# Reading an Interface One Edit at a Time: A Helical Minibinder on a PilZ Domain

## The starting pose

The target is a PilZ domain-containing protein from Thiotrichales. PilZ domains are best known as sensors of the bacterial messenger cyclic di-GMP.

Target sequence: MKEMRRTERVVPAQQPSGKLVLSVKGQKFDVKSVRDVSPFGIGVCIEHHVVKDEEVRLNYQTEAGNGQVYGVVAWHAPMKSDDDSSAVSLFRIGICLKPENVESNLNFYRLMVE

The binder is a small helical protein of 92 residues.

Starting design: NFEELVKNLNWMQVVKPHLEEAIKGGMPKKSVDIAVKAMMKIMMKALPKEIKKELIKLNKKELKKLDKEIKKGKGLKAFKKFIKLLEKKMSQ

Backbone model:
């Protein structure tokens, strides 16, 4: 992996090819896109509202392997839509990963960026 | 297992700037200490057996000092010292 700049989060060049699912309060939601990723946090877009401090789980399944991480919602915001397609609202979600699970977090990060 | 060692060291050099950014973004000090302790354990586990034994034998006092620094809430400082220790050993 090429060396990254010290102060910038990794923005994937392409969306991850695996299946990424967010679980909150026993409900599962497909992650529509990944905005950024690091071993300590991940930014995602989902079609469901969440609130700050909600505990979440992320599951990522690929042919190369699977990863599961736990975190809490650090921030959220609605996404602006310029289209008149108002059937579903998108939300940007910033998730802070639980630090005690560093090995799982690193494995998850590796799967997402490699 | 030279390739695995090089890969793990590269991961830690990638992780270091992300940890620094997370701290600037408000990562709690206790969470930093937990993350550093877990990362140091992973890196030691990934070392070849003979290198791990030699590192521990030659650097017993310094490694104990890093554990004390983590317990005192100086996790990032301890992590930076640990990385330098590994880099020095790998350059020999």
């Amino acid at each position: 992996m090429k060396e990254m700049r010290r102060t910038e989060r990794v923005v994937p060049a392409q969306q991850p090819s695996g299946k990424l699912v967010l679980s909150v309060k026993g409900q599962k939601f497909d992650v529509k896109s990944v905005r950024d990723v690091s071993p300590f946090g991940i930014g995602v877009c989902i079609e469901h509202h969440v609130v700050k401090d909600e505990e979440v789980r992320l599951n990522y399944q690929t042919e190369a392997g699977n990863g599961q991480v736990y975190g809490v919602v650090a921030w959220h915001a609605p996404m602006k839509s310029d289209d008149d397609s108002s059937a579903v609202s998108l939300f940007r979600i910033g998730i802070c990963l639980k630090p005690e699970n560093v090995e799982s977090n690193l494995n998850f990060y590796r799967l997402m960026v490699e | 297992n030279f390739e695995e060692l090089v890969k793990n060291l590269n991961w830690m050099q990638v992780v270091k700037p992300h940890l620094e950014e997370a701290i600037k973004g408000g990562m709690p000090k206790k969470s930093v200490d937990i993350a550093v302790k877990a990362m140091m354990k992973i890196m030691m586990k990934a070392l070849p057996k003979e290198i791990k034994k030699e590192l521990i034998k030659l650097n017993k006092k310094e490694l104990k000092k890093l554990d004390k620094e983590i317990k005192k809430g100086k996790g990032l400082k301890a992590f930076k010292k640990f990385i330098k220790l590994l880099e020095k050993k790998m350059s020999q």

Everything here, structures and outcomes alike, comes from computation; none of it has been measured in a laboratory.

In the modelled complex, the binder lays its first two helices on the target. On helix 1, V15, H18, L19 and A22 gather around the target's F40. H18 also touches S38 and P39 and forms a hydrogen bond to Y109, while W11 rests on Y109 and R110. K7 sits near R110, a pairing of like charges. M27, in the loop after helix 1, reaches F40 too. On helix 2, S31, I34 and A35 line up along P99, with I34 also touching E100. Further on, A38, M39 and I42 meet V102, and I42 adds E103.

So the target offers a largely nonpolar surface with a few polar groups at its edges. Each candidate below changes the current lead, and its edits are kept only if it is predicted to do better.

## Across helices 1 and 2

Is the H18→L/M39→D variant a stronger or weaker binder than the starting design, which is the current lead?

Result: Much weaker, by prediction. In the lead, H18 touches S38, P39 and F40 and hydrogen-bonds to Y109, while M39 lies against V102. The candidate's pose is too uncertain to read new contacts from. Leucine cannot make histidine's hydrogen bond, and aspartate puts a charge where methionine met a nonpolar valine. Either could plausibly hurt, and the pair cannot be separated. The lead is unchanged.

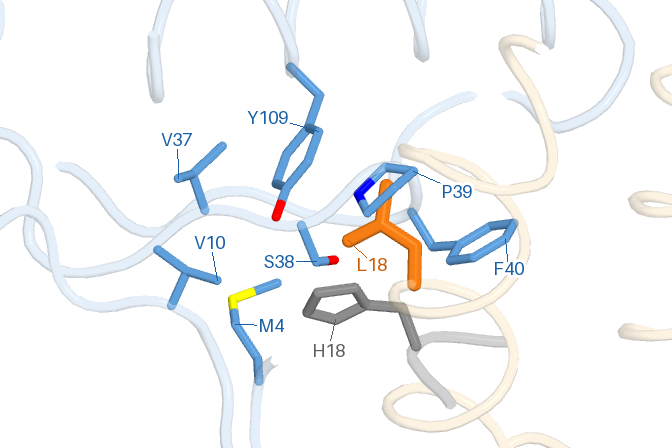
H18→L in close-up, laid onto the earlier design's pose, with the old side chain gray, the new one orange and target residues including S38, F40 and Y109 blue. Throughout, dashed lines are the polar contacts of just the one model drawn; the text counts only contacts that most of the models share.

What's the binding verdict on A35→L, on helix 2?

Result: Unfavorable: much weaker binding is predicted. A35 sits against P99 in the lead, and the model offers no trustworthy placement for L35. Since this edit stands alone, the loss belongs to it. A likely reason is size: leucine is much bulkier than alanine, and there may be no room for it. A35 stays.

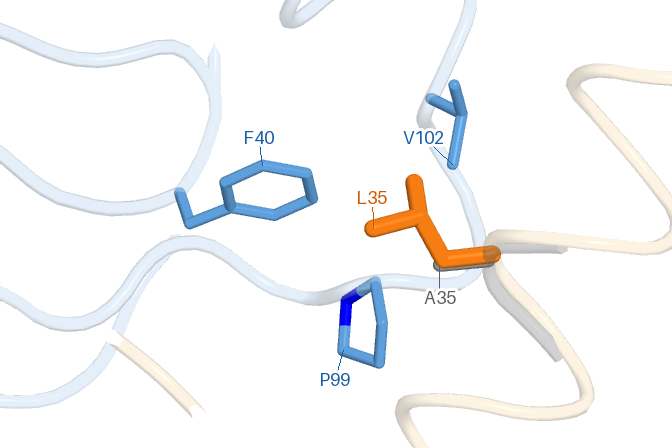
A35→L in close-up, laid onto the earlier design's pose, with target residues F40, P99 and V102.

Is the V15→L/E21→D variant, with both edits on helix 1, going to bind the target worse?

Result: No, better, according to the prediction. V15 touches F40; L15 covers both P39 and F40. E21 has only a loose brush with R6, T7 and E8, and D21 has no lasting contact at all. Elsewhere, A38 gains E100 and H18 loses S38. Leucine's larger nonpolar side chain probably suits P39 and F40, but the edits arrive together and share the credit. Both carry forward, making this the current lead.

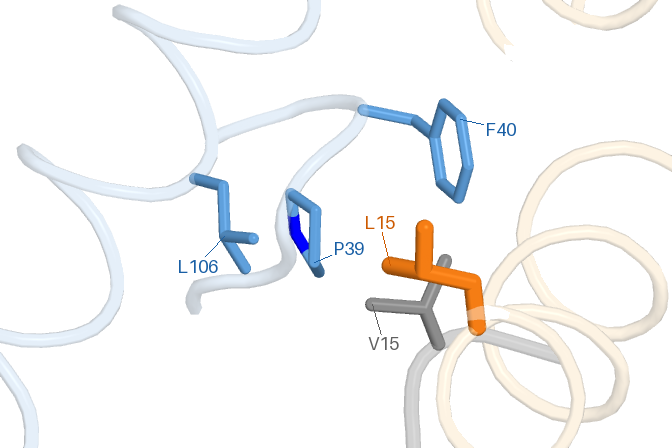
V15→L in close-up, with target residues P39, F40 and L106.

In which direction does W11→L/S31→W push binding, with one edit on helix 1 and the other at the start of helix 2?

Result: Upward, in the model's estimate. In the lead, W11 has come to rest on V102 and L106, and L11 gives that contact up. S31 touches only P99, whereas W31 spreads over V72, C96, L97, K98 and P99. The pose shifts: H18 regains S38 and M27 gains C96, while I34 and A38 lose E100 and A35 loses P99. Tryptophan's broad aromatic side chain plausibly suits this mostly nonpolar patch, though the pair alone cannot prove which edit matters. Both are kept in the new lead.

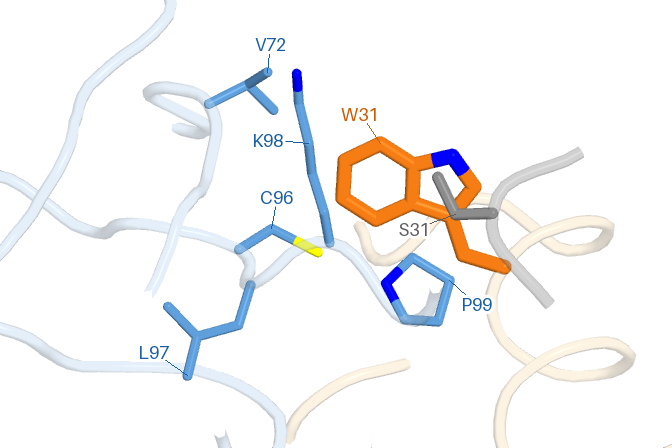
S31→W in close-up, with target residues V72, C96, L97, K98 and P99.

Would the D21→E/I34→G variant hurt the binder's grip on the target?

Result: Yes, it is predicted to weaken binding greatly. Residue 21 hovers near E8 before and after, so its contacts hardly change. I34, however, lies against P99, and G34 scarcely reaches it. The pose also shifts. Glycine has no side chain to cover the proline, which makes I34→G the likelier culprit, although the pair does not isolate it. D21 and I34 remain in the lead.

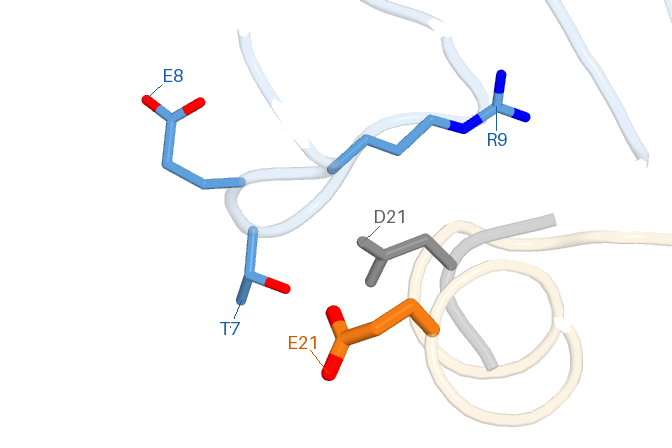
D21→E in close-up, with target residues T7, E8 and R9.

## From helix 4 back to helix 1

Is the K89→L variant, changed near the end of helix 4, a stronger or weaker binder than the current lead?

Result: Neither; it is predicted to be about on par. K89 has no steady contact with the target, and neither does L89. An edit this far from the interface has little to change there, which fits the flat outcome. The lead keeps K89.

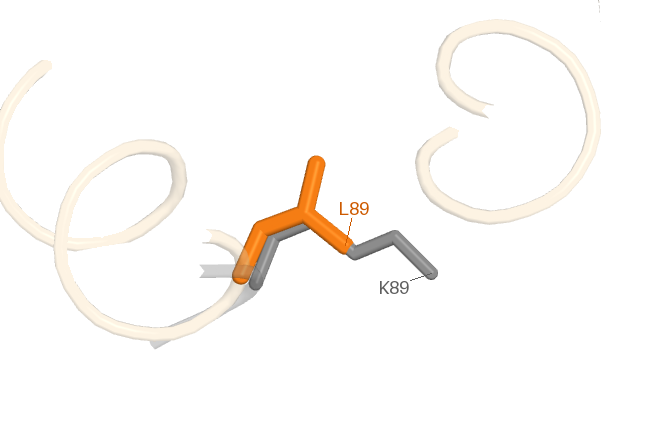
K89→L in close-up, with no target residue close enough to be drawn.

What's the binding verdict on L19→H/K24→F, both on helix 1?

Result: Unfavorable: the model expects much weaker binding. L19 sits on F40 in the lead, while K24 makes no steady contact. The candidate's pose is not reliable enough to show where H19 or F24 goes. Histidine is more polar than leucine and may be a poorer match for F40, but F24 could also contribute. L19 and K24 stay.

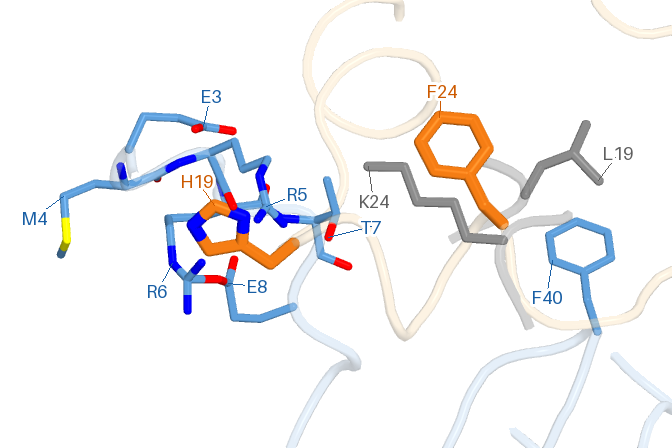
L19→H and K24→F in close-up, laid onto the earlier design's pose, with target residues including R6, E8 and F40.

Is the H18→F variant going to bind the target worse?

Result: Yes, worse, by prediction. H18 touches S38, P39 and F40 and hydrogen-bonds to Y109. F18 keeps all three neighbors, adds V10 and still meets Y109, but the hydrogen bond is gone. Phenylalanine cannot replace that polar link, which may be why the wider contact does not pay. The lead keeps H18.

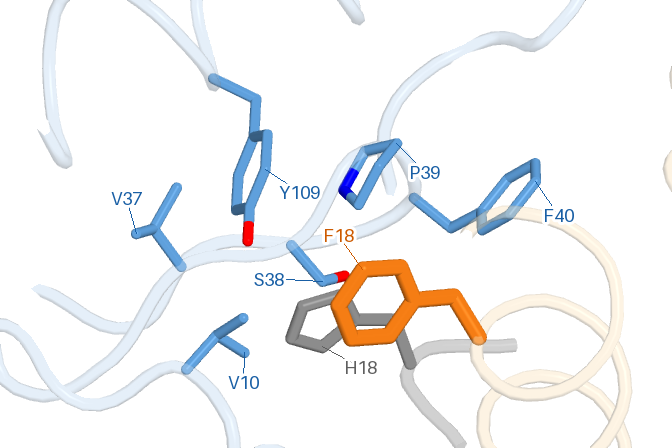
H18→F in close-up, with target residues V10, V37, S38, P39, F40 and Y109.

In which direction does L19→V/A35→L push binding, now that A35 rests against F40 instead of P99?

Result: Sharply downward, the prediction says. L19 also lies on F40, so both edits fall around the same target residue, but the model gives no dependable pose for either new side chain. A35→L already fares badly alone in an earlier lead, and its extra bulk may be a problem here too. What L19→V adds is unclear. Neither edit is adopted.

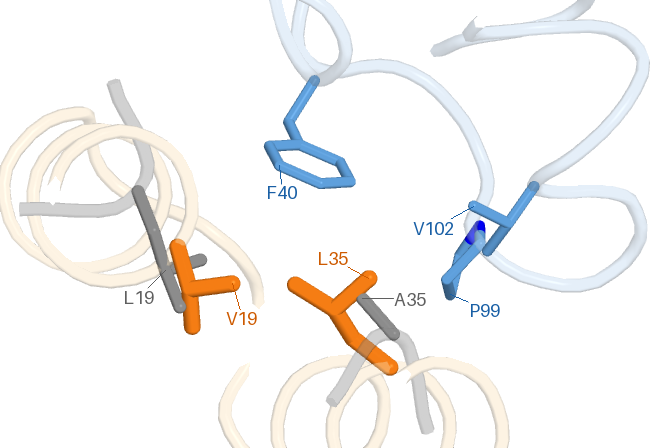
A35→L and L19→V in close-up, with target residues F40, P99 and V102.

Would the D21→N/A22→R variant, with neighboring edits on helix 1, hurt the binder's grip on the target?

Result: Yes, a much weaker grip is predicted. D21 only grazes E8, and N21 loses even that. A22 touches F40; R22 keeps F40, adds G41, forms a salt bridge with D36 and hydrogen-bonds to the backbone of G41. On paper that looks like a gain, so the contacts do not explain the loss. New polar links are evidently no guarantee of a better prediction. D21 and A22 stay.

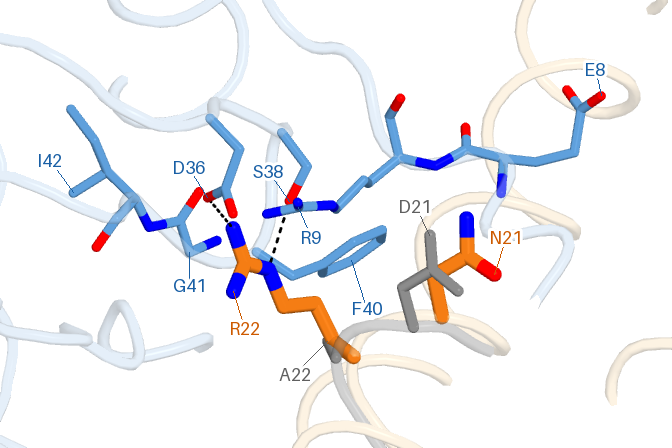
A22→R and D21→N in close-up, with target residues including E8, D36, F40 and G41.

## The P99 side and the F40 side

Is the W31→S variant, which restores the starting residue on helix 2, a stronger or weaker binder than the current lead?

Result: Weaker, as modelled. W31 covers V72, C96, L97, K98 and P99, while S31 is left with a faint touch on P99. The pose shifts, with H18 losing S38, M27 losing C96 and I34 regaining E100. Serine is too small and polar to replace the broad aromatic surface. This single edit isolates position 31: with L11 in place, tryptophan is predicted to beat serine. W31 stays.

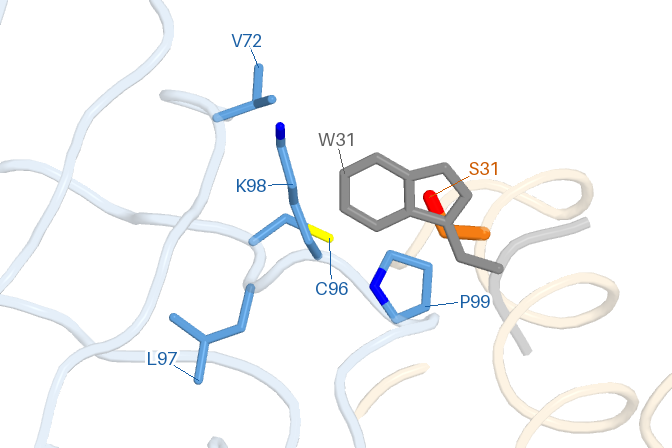
W31→S in close-up, with target residues V72, C96, L97, K98 and P99.

What's the binding verdict on L15→K/D21→Y, both on helix 1?

Result: Unfavorable: weaker binding is predicted. L15 lies on P39 and F40, and K15 loses steady contact with the target. Y21 moves from the edge of E8 onto W75. As the pose shifts, the binder's M12 reaches P39 and its F79 reaches F40, but H18 loses its hydrogen bond to Y109. Lysine's charge is a poor match for the nonpolar surface that L15 covers, though Y21 may share the blame. The lead stands.

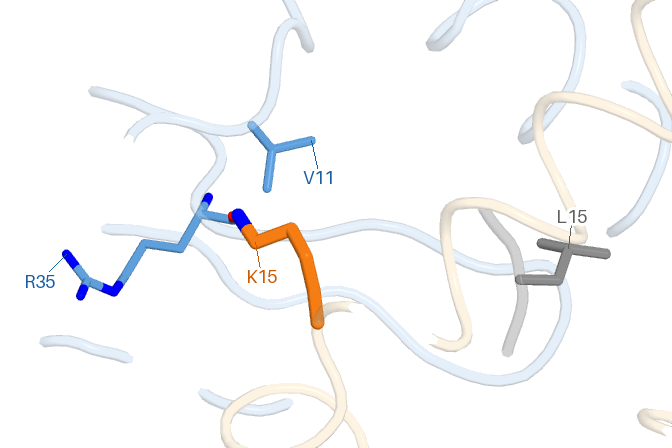
L15→K in close-up, with the old binder laid onto the new pose and target residues V11 and R35.

Is the H18→F/I34→K variant, with one edit on each of the first two helices, going to bind the target worse?

Result: Yes, far worse, by the model's reckoning. F18 again spans V10, S38, P39, F40 and Y109 without the hydrogen bond. K34 stays on P99, as I34 does, and adds a salt bridge with E100. H18→F alone costs less against this same lead, so I34→K probably adds harm. A charged lysine may suit P99 less well than isoleucine, even with a salt bridge nearby. Neither edit is kept.

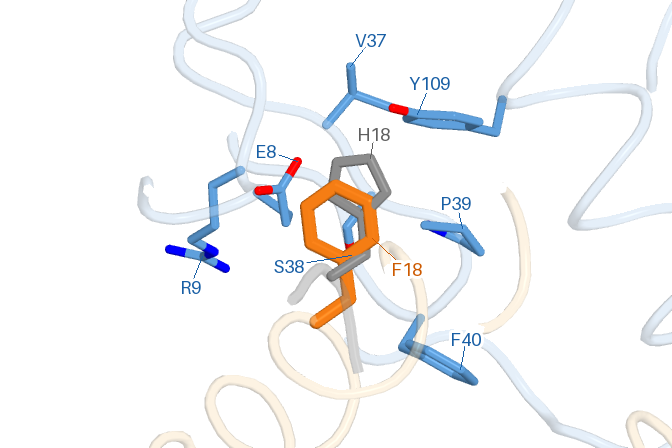
H18→F in close-up, with target residues including S38, P39, F40 and Y109.

## Around F40 again

In which direction does M39→L push binding?

Result: Upward, by prediction. M39, on helix 2, touches F40 in the lead. L39 keeps F40 and also reaches V102 and L106, while H18 loses P39. Leucine places a compact nonpolar side chain among nonpolar neighbors, a plausible reason for the gain. As the only edit, it earns the credit. L39 joins L11, L15, D21 and W31 in the new lead.

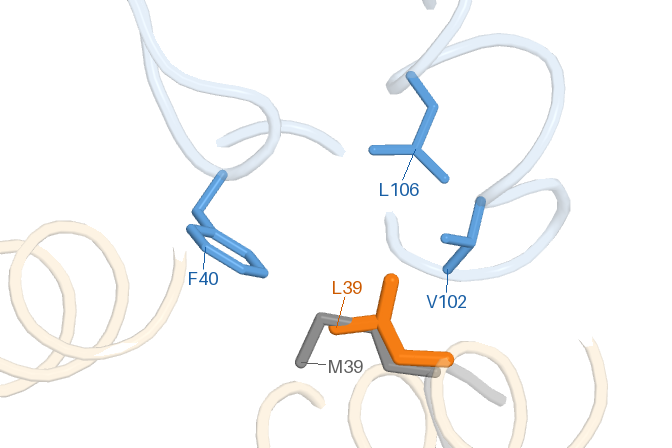
M39→L in close-up, with target residues F40, V102 and L106.

Would the H18→V/K24→F variant hurt the binder's grip on the target?

Result: Yes, it is expected to weaken binding greatly. In this lead H18 touches V10, S38 and F40, and V18 holds F40 but trades the others for E8. K24 and F24 both lack steady contact, and the pose shifts. Valine is smaller than histidine and cannot form its polar contacts, which may matter, but the effect of F24 is not isolated. H18 and K24 stay.

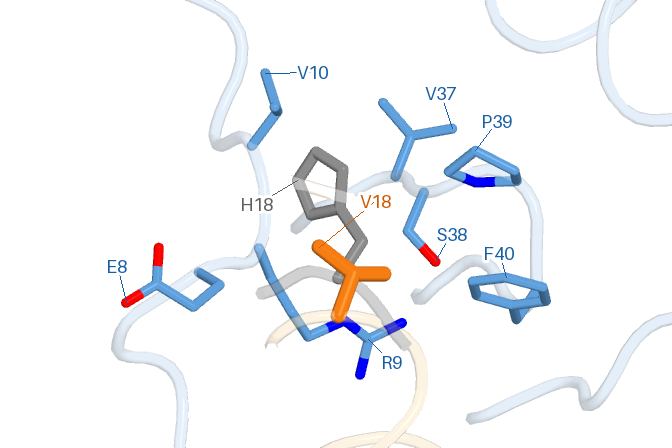
H18→V in close-up, with target residues including E8, V10, S38 and F40.

Is the L19→V variant a stronger or weaker binder than the current lead?

Result: Weaker, the model predicts. Both L19 and V19 touch F40, but H18 loses V10 when valine comes in. Valine is the smaller side chain and probably covers F40 less fully. With no other edit present, the loss belongs to this change. L19 remains.

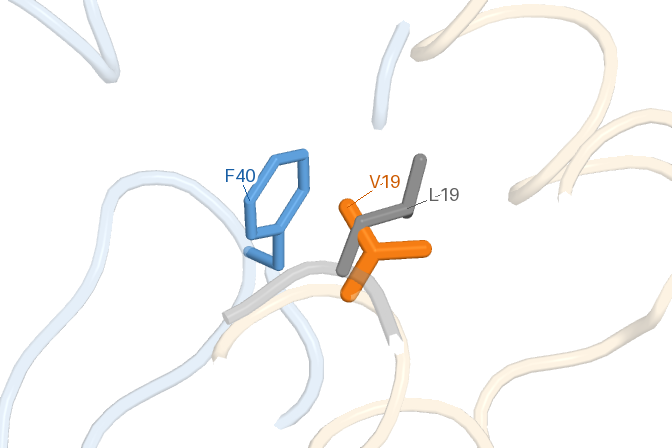
L19→V in close-up, with target residue F40.

What's the binding verdict on M12→A/L15→S, both on helix 1?

Result: Unfavorable: binding is predicted to be much weaker. Residue 12 has no steady target contact before or after. L15 covers P39 and F40, while S15 keeps only F40; L11 gains L106. Serine is smaller and more polar than leucine, so it likely makes a poorer cover for this surface. The pair leaves some doubt about M12→A. The lead keeps M12 and L15.

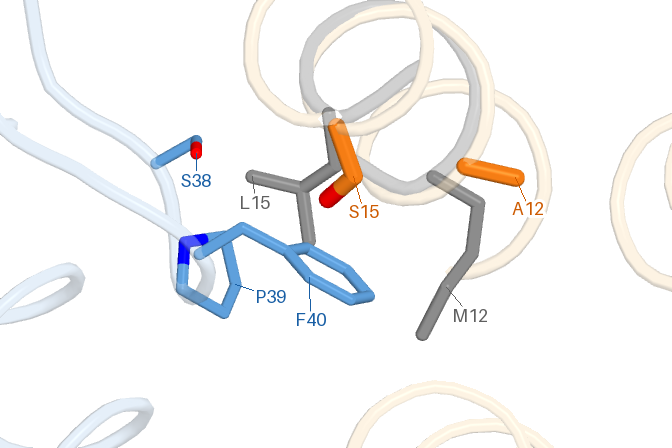
L15→S and M12→A in close-up, with the old binder laid onto the new pose and target residues S38, P39 and F40.

## The final design

The best design overall is the lead completed by M39→L. It carries W11→L, V15→L, E21→D, S31→W and M39→L, and is predicted to bind far better than the starting design.

Final design: NFEELVKNLNLMQVLKPHLEDAIKGGMPKKWVDIAVKALMKIMMKALPKEIKKELIKLNKKELKKLDKEIKKGKGLKAFKKFIKLLEKKMSQ

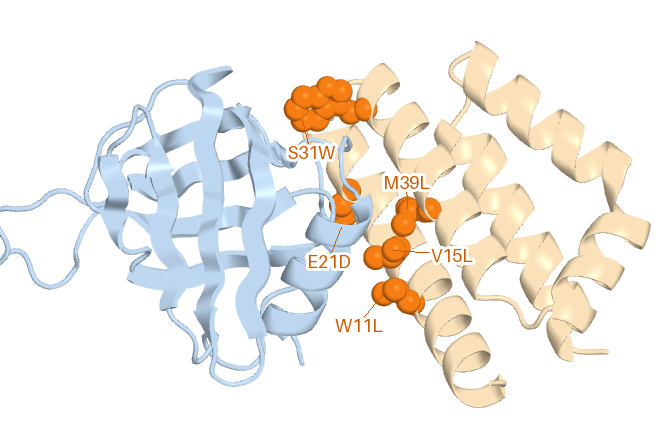
The whole final complex, with the target pale blue, the binder pale orange and the side chains that differ from the start shown as orange spheres.

## What this target wants from a binder

The predictions favor a nonpolar cover over F40, fitted by size. Leucine does best at position 15, where the gain over valine comes with E21→D, and where lysine and serine appear only in losing pairs. Leucine is also favored at 19, since valine alone does worse. At 39, leucine alone improves on methionine and reaches V102 and L106 as well. Position 35 favors small alanine; leucine there is predicted to be costly.

The patch from V72 through C96 and L97 to P99 favors a broad aromatic side chain, and W31 supplies it. I34 belongs beside P99, though its glycine and lysine replacements were both tested in pairs.

H18 is best left as histidine. Phenylalanine alone does worse, and leucine and valine fail in company. The hydrogen bond to Y109 may help in earlier leads, but it does not appear in the final interface, so it cannot be the whole reason.

The things to avoid are extra bulk at 35, lost nonpolar cover at 15, 19 and 31, and charge placed on the nonpolar surface in the hope that a salt bridge will pay for it. A22→R and I34→K both gain one, yet their pairs fall far behind. Position 89 appears free to vary, at least to leucine, while the separate effects of positions 11, 21 and 24 remain unresolved.